User: The target is a lipoyl-binding domain-containing protein from Pseudomonadota.

Target sequence: MIYKLLVPGPIDDVEQVRVLEWHGEEGHAFAQGELVVELETHKALVEVRAGQAGILRSVISREGDWVDIGSPLGLLSDKADEPVPESLEELAEMALSFEVS

Starting nanobody, numbered sequentially along the chain: QVQLVESGGGLVQAGGSLRLSCAASGFTYPIKKLWWYRQAPGKEREWVAAIFLDEGLIWYADSVKGRFTISRDNAKNTVYLQMNSLKPEDTAVYYCNVEVQTPGGKKEDYWGQGTQVTVSA

This is the structural model for those sequences.
Amino acid sequence: MIYKLLVPGPIDDVEQVRVLEWHGEEGHAFAQGELVVELETHKALVEVRAGQAGILRSVISREGDWVDIGSPLGLLSDKADEPVPESLEELAEMALSFEVS
Amino acid sequence: QVQLVESGGGLVQAGGSLRLSCAASGFTYPIKKLWWYRQAPGKEREWVAAIFLDEGLIWYADSVKGRFTISRDNAKNTVYLQMNSLKPEDTAVYYCNVEVQTPGGKKEDYWGQGTQVTVSA
Repeated sequence: MIYKLLVPGPIDDVEQVRVLEWHGEEGHAFAQGELVVELETHKALVEVRAGQAGILRSVISREGDWVDIGSPLGLLSDKADEPVPESLEELAEMALSFEVS
Repeated sequence: QVQLVESGGGLVQAGGSLRLSCAASGFTYPIKKLWWYRQAPGKEREWVAAIFLDEGLIWYADSVKGRFTISRDNAKNTVYLQMNSLKPEDTAVYYCNVEVQTPGGKKEDYWGQGTQVTVSA
């Protein structure tokens, strides 16, 4: 199955975040609970962890990008070689947890 | 002499439309991914939309989804950004950025000079 990882929210008084660091490159297998990507606001760090296991297939929002809450960060999959469907609007959301510090 | 040239910017009233072009020339290796960014005065440059050219996958920032559309003309090596229902908050310099993958697996990216879009109330 292919999943879209979205910028988590709501975050108080935040409309956009900057992608600070991806903790793996395309092809990396993340375990449940593993840190996937760090984001930042003007005053806080946001740590995004996998809520389910997944393989990073594509980085959509790159390190240094400012992106809206709810915008796509990347695609993950259950299997390394799964075909990506033509319609992204129908993709399930990647389960995640996040912490604002 | 690699070049990316944005064009199609201008002044338009709110509710209007513009079509931006990003024309690529001089690239030795195929362009794989293309992003549109924008930067408003006094703000950080932000991601607007992306296309992965081999897969044909397209993404939009939430703030432009439903209003902006990416398309491409492979024969002209050009990607377009159709901007409809423009709002004053869309006022910015719009940039295209492309990623190529060179032999040996190294990724390089290139930026255009930008095109100004101004949306008046």

All structures and binding changes discussed here are computed, not measured.

Would you keep the E99L variant or drop it?

Expert: Drop it; predicted binding suffers. The binder's Glu99, in CDR3, only grazes the target's Arg62, and with leucine there the complex has no reliable pose. Leucine removes a negative charge near that arginine, so the attraction may matter even without close contact.

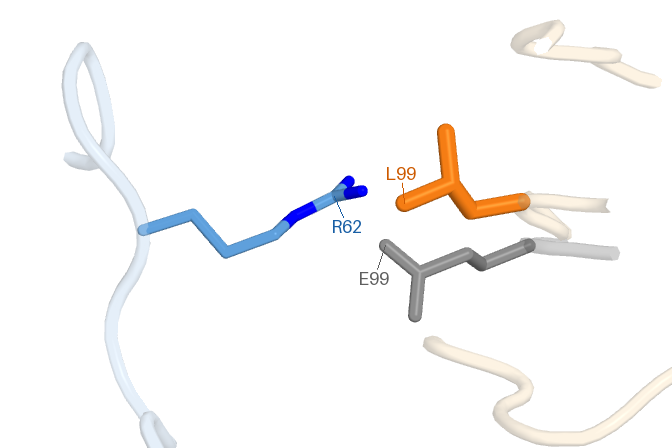
Close-up of E99L near the target's Arg62, with the old side chain gray, the new one orange and target residues blue. The close-ups each come from a single predicted structure, whose polar contacts are dashed; a bond that most other predictions lack is treated as absent in the text.

User: Does G56N make the modelled binder–target association less stable?

Expert: No, it is predicted to become far more stable. Gly56, in the binder's CDR2, has no consistent target contact, and Asn56 just brushes the target's Glu86. Elsewhere, the binder's Glu99 gains a salt bridge with target Arg62, while the binder's Asp62 loses a backbone hydrogen bond to target Ser71. The benefit may come from a small shift in how the binder sits. G56N is carried forward into the best design so far.

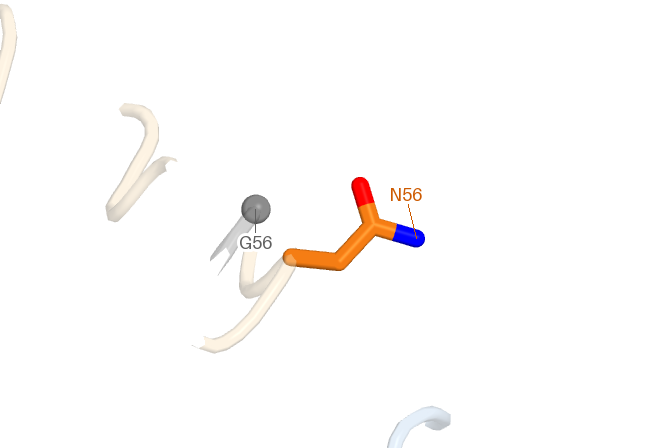
Close-up of G56N, with no target residue near enough to be drawn.

User: What verdict would you give W35A for binding the target?

Expert: Very unfavourable; predicted binding goes down sharply. The binder's Trp35, in CDR1, hydrogen-bonds to the backbone of target Ile60 and lies against target Arg62. Alanine has neither the ring NH nor the broad surface for those jobs, which probably explains why the variant finds no convincing placement.

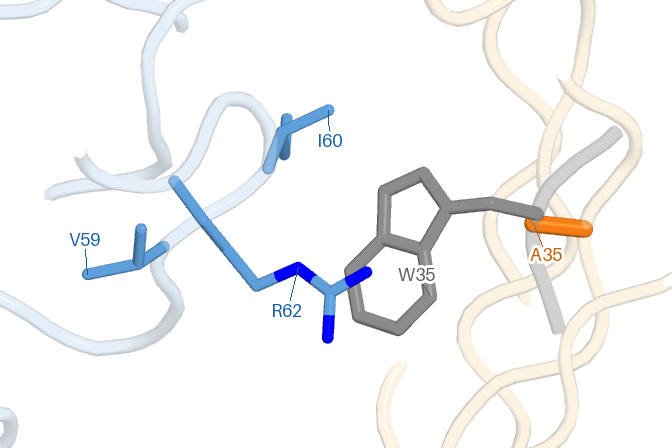
W35A laid onto the earlier design's pose, with the target's Val59, Ile60 and Arg62.

User: Does E55L improve predicted binding to the target?

Expert: No, it makes it worse. Glu55, in the binder's CDR2, rests against the target's Val84, whereas Leu55 loses that contact and only skims target Ser58. Leucine might seem the natural partner for a valine, but it does not settle against this one, and the lost packing may be the cost.

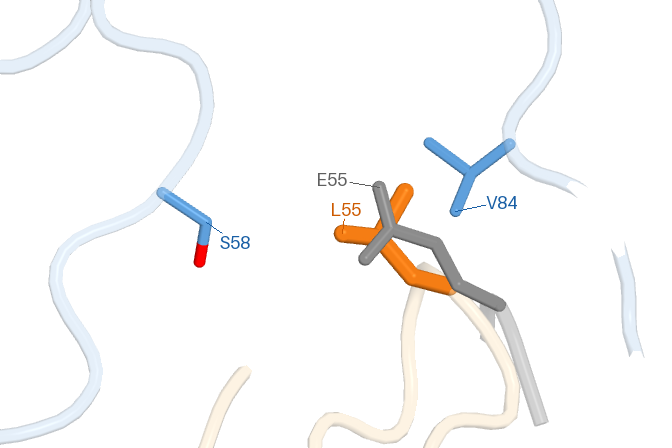
Close-up of E55L with the target's Ser58 and Val84.

User: Would you keep the F52N variant or drop it?

Expert: Drop it; predicted binding suffers badly. The binder's Phe52, in CDR2, covers the target's Ser58 and Ile60. With asparagine, no dependable pose emerges. A small polar amide is likely a poor substitute for an aromatic ring against the nonpolar side chain of Ile60.

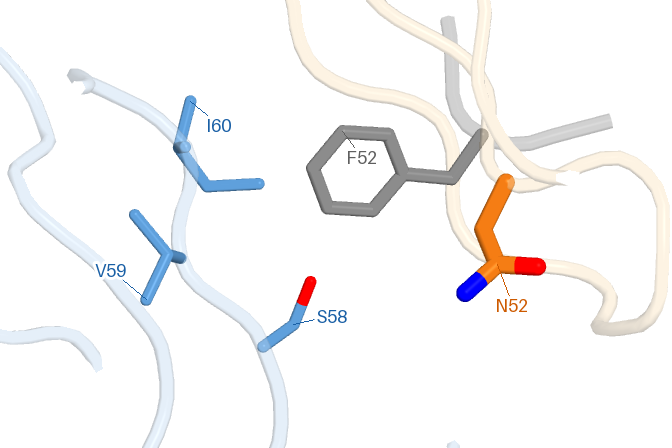
Close-up of F52N with the target's Ser58, Val59 and Ile60.

User: Does N97E make the modelled association less stable?

Expert: Yes, it is predicted to become far less stable. Asn97, in the binder's CDR3, hydrogen-bonds to the target's Arg62. Glutamate could in principle form a salt bridge there, yet the variant cannot be placed with confidence. Its extra length may not fit, or its charge may be unwelcome so close to the binder's Glu99.

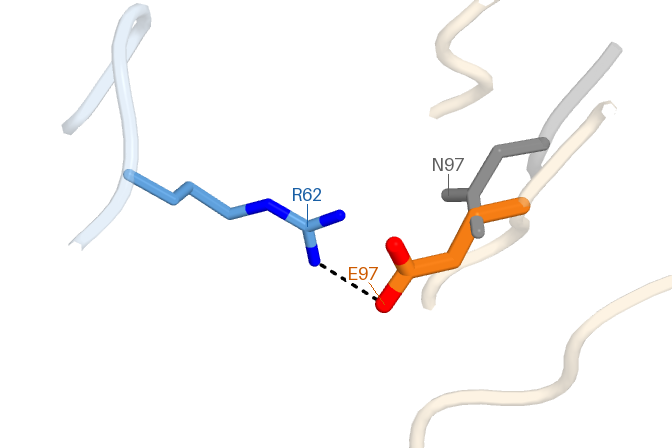
Close-up of N97E with the target's Arg62.

User: What is your verdict on Q101K?

Expert: Unfavourable; computed binding goes down. Neither glutamine nor lysine at this CDR3 position of the binder makes a lasting contact with the target. The change adds a positive charge, but the contacts do not explain the loss.

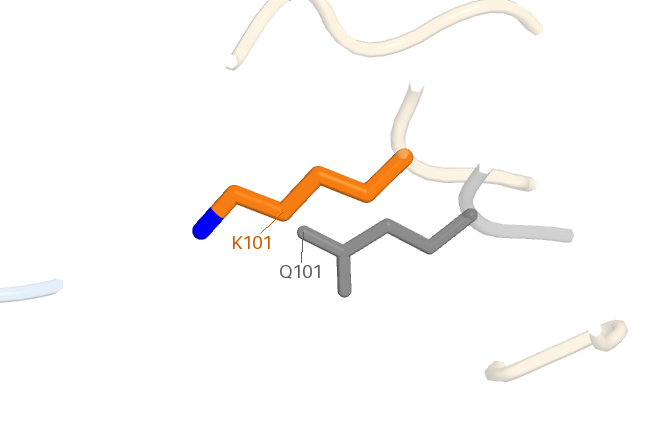
Close-up of Q101K, with no target residue within drawing range.

User: Does W35E improve predicted binding?

Expert: No, it makes it much worse. The binder loses the tryptophan's hydrogen bond to the target's Ile60 backbone and its packing on target Arg62, and the pose becomes uncertain. Glutamate offers the arginine an opposite charge, but that apparently cannot replace a flat ring that also donates a hydrogen bond.

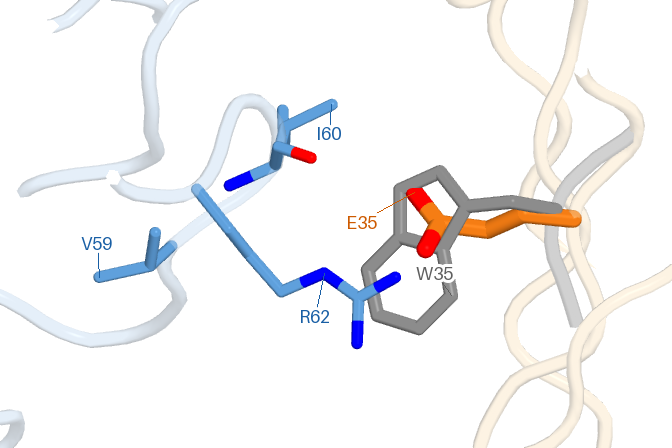
W35E placed on the earlier design's pose, beside the target's Val59, Ile60 and Arg62.

User: Would you keep I58L or drop it?

Expert: Drop it; predicted binding suffers. At this CDR2 position of the binder, isoleucine and leucine both make only glancing contact with the target's Leu88. The difference appears elsewhere, as the binder's Glu99 loses its salt bridge to target Arg62. Moving a side-chain branch may be enough to nudge the binder and disturb that pair.

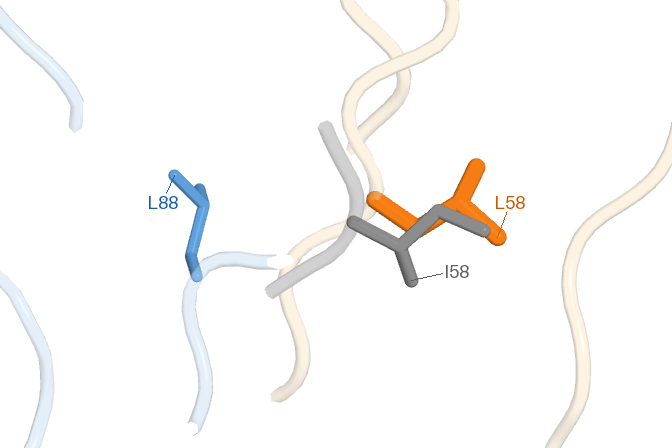
Close-up of I58L with the target's Leu88.

User: Does K33G make the modelled association less stable?

Expert: Yes, the predicted loss of stability is large. Lys33, in the binder's CDR1, forms a salt bridge with the target's Glu26, and the glycine variant has no trustworthy pose. Glycine removes the charged side chain and may also loosen the backbone, so either effect could contribute.

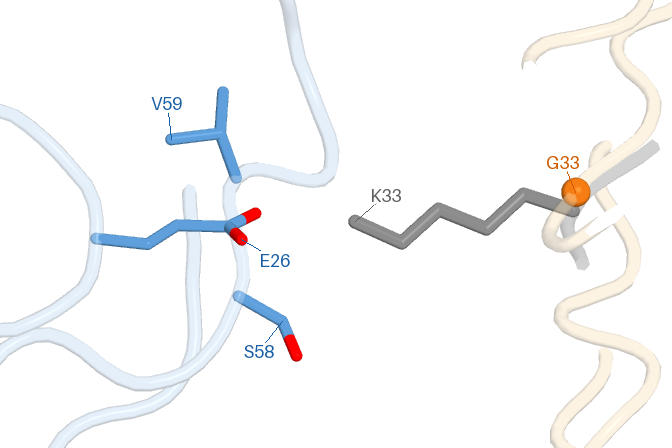
Close-up of K33G with the target's Glu26, Ser58 and Val59.

User: What verdict would you give E99N?

Expert: Strongly unfavourable; predicted binding falls a long way. In the best design so far, the binder's Glu99 has a salt bridge with target Arg62. Asparagine is polar but shorter and uncharged, and it leaves the pose unresolved. Since leucine also lost ground here, the position seems to need glutamate's charge, perhaps along with its reach.

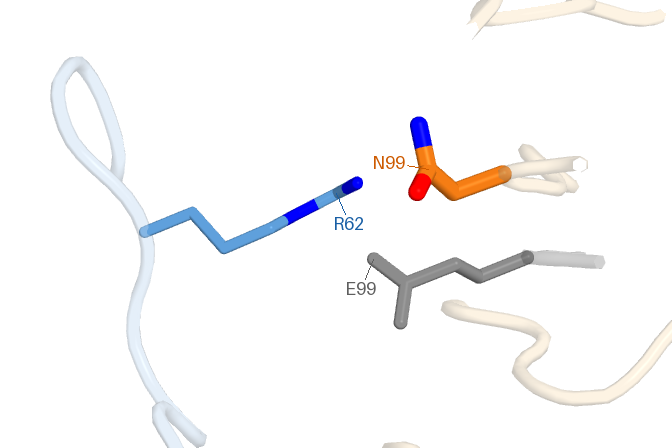
Close-up of E99N with the target's Arg62.

User: Does W35L improve predicted binding to the target?

Expert: No, it makes it far worse, and again no reliable pose is found. Leucine keeps some hydrophobic bulk, but its side chain cannot hydrogen-bond to the target's Ile60 backbone or offer target Arg62 a flat face. Small, acidic and aliphatic replacements all do badly, suggesting that the binder needs tryptophan's particular combination of shape and hydrogen bonding.

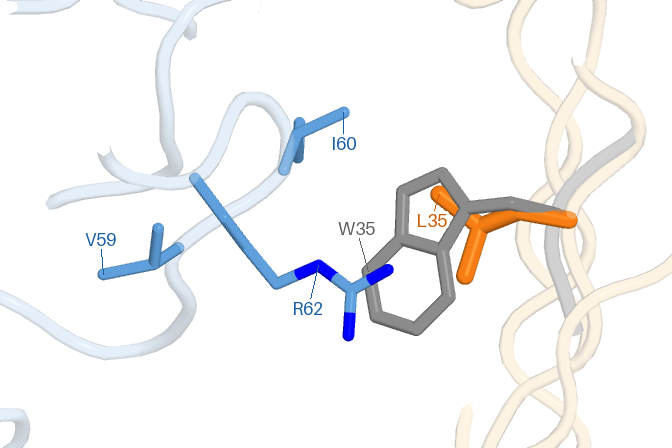
W35L overlaid on the earlier design's pose, with the target's Val59, Ile60 and Arg62.

User: Would you keep the K32R variant or drop it?

Expert: Keep it; predicted binding improves. Lys32, in the binder's CDR1, has no stable target contact, while Arg32 forms a salt bridge with the target's Glu26. The charge is the same, so the gain probably comes from arginine's longer reach and its broad guanidinium group, which pairs well with a carboxylate. The best design so far now carries G56N and K32R.

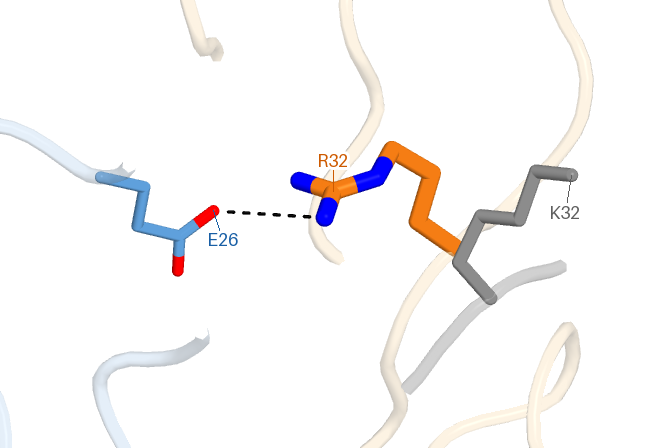
Close-up of K32R with the target's Glu26.

User: With Arg32 now in the binder, does F52N make the modelled association less stable?

Expert: Yes, it is again predicted to be far less stable. The binder gives up the ring that lies on the target's Ser58 and Ile60, and no credible pose remains. The added arginine does not appear to compensate for that lost packing.

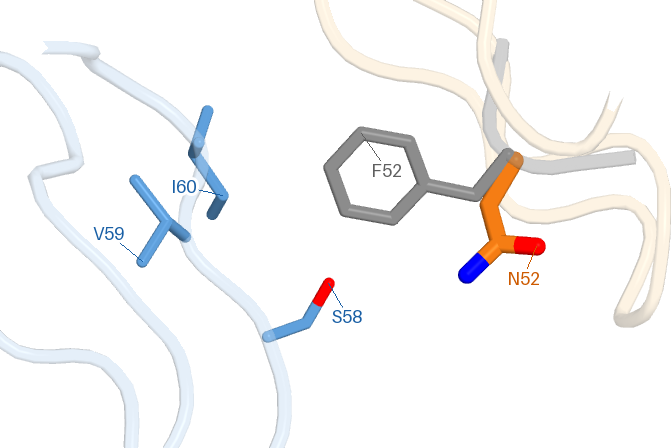
F52N laid onto the earlier design's pose, with the target's Ser58, Val59 and Ile60.

User: What verdict would you give K106R?

Expert: Neutral; predicted binding is essentially flat. Neither lysine nor arginine at this CDR3 position of the binder holds a contact with the target. The same swap helped at position 32, but here it finds no acidic partner, which may be the difference. Lys106 stays.

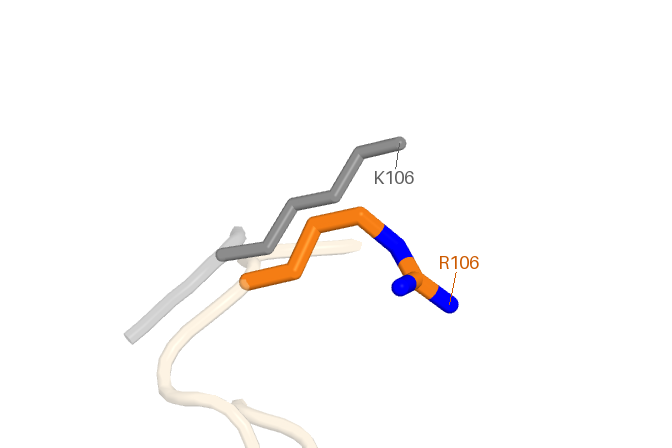
Close-up of K106R, with no target residue close enough to show.

User: Does L53F improve predicted binding to the target?

Expert: Yes, it is predicted to help. Neither Leu53 nor Phe53, in the binder's CDR2, touches the target consistently, but the neighbouring Phe52 gains packing against target Val59. The larger side chain may act indirectly, shaping the loop so that its neighbour sits better. L53F joins G56N and K32R in the best design so far.

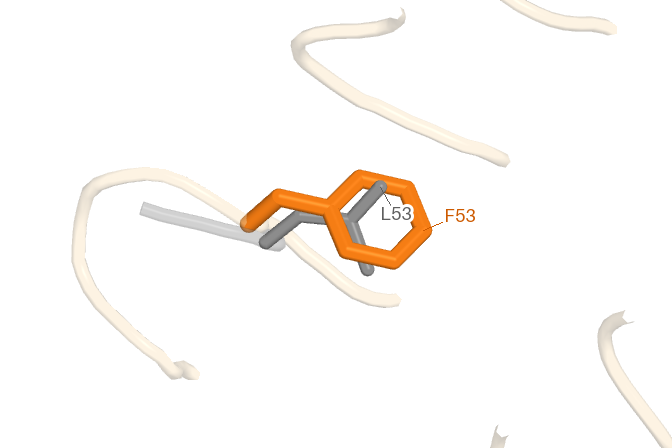
Close-up of L53F, with no target residue near enough to appear.

User: Would you keep the L57F variant or drop it?

Expert: Drop it; predicted binding suffers. Leu57, in the binder's CDR2, nestles against the target's Val84 and Leu88. Phenylalanine keeps both contacts and also reaches target Leu75, so the contacts alone do not account for the loss. The rigid ring may simply fit this hydrophobic patch less comfortably.

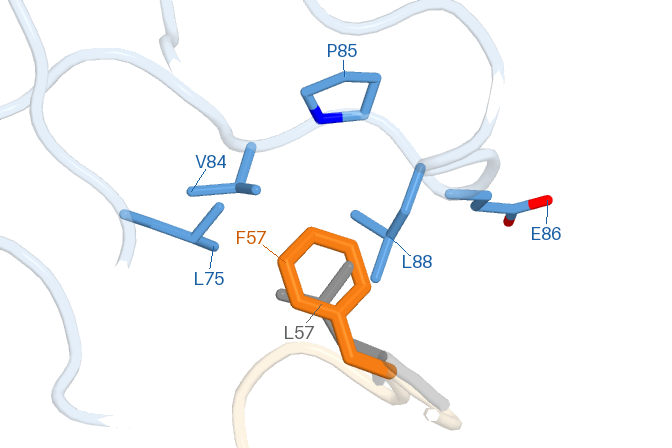
Close-up of L57F with the target's Leu75, Val84, Pro85, Glu86 and Leu88.

User: Which design comes out best overall?

Expert: The one combining K32R, L53F and G56N. It is predicted to bind far better than the starting nanobody, and its interface is modelled with confidence.

Final sequence: QVQLVESGGGLVQAGGSLRLSCAASGFTYPIRKLWWYRQAPGKEREWVAAIFFDENLIWYADSVKGRFTISRDNAKNTVYLQMNSLKPEDTAVYYCNVEVQTPGGKKEDYWGQGTQVTVSA

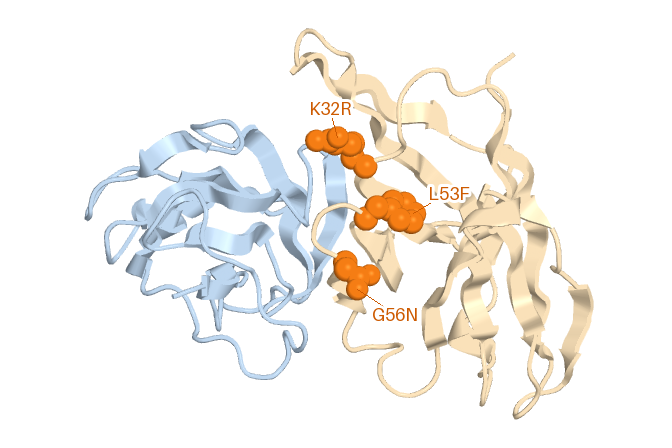
The whole final complex, with the target pale blue, the binder pale orange and the side chains that differ from the start as orange spheres.

User: What does this target want from a binder?

Expert: The predictions favour aromatic cover for the target's Ile60 and well-fitted partners for its Arg62. The binder's Trp35 serves both, hydrogen-bonding to the Ile60 backbone and packing on Arg62. The binder's Phe52 covers target Val59 and Ile60, its Leu57 meets target Val84 and Leu88, and its short, neutral Asn97 hydrogen-bonds to Arg62.

Around the target's Glu26, they favour long, positive side chains. The binder's Lys33 and Lys107 both form salt bridges with it, and Lys33 also hydrogen-bonds to target Ser58 and the Val59 backbone. Arg32 and Glu99 are favoured in the binder too, although their salt bridges are not among the final design's steady contacts. Its Phe53 and Asn56 seem to help indirectly.

Other binder residues contribute contacts but were never varied. Trp47 and Trp59 pack on the target's Ile60 and Pro72, Tyr37 hydrogen-bonds to target Arg62 and Asp65, Glu44 rests on target Trp66, and Glu46 hydrogen-bonds to target Gln16.

In the binder, the predictions argue most strongly against replacing Trp35, Phe52 or Lys33, putting glutamate at 97, or removing the acid at 99. They also disfavour leucine at 55 or 58, phenylalanine at 57 and lysine at 101. Opposite charge or extra hydrophobic surface appears to pay only where the side chain also fits.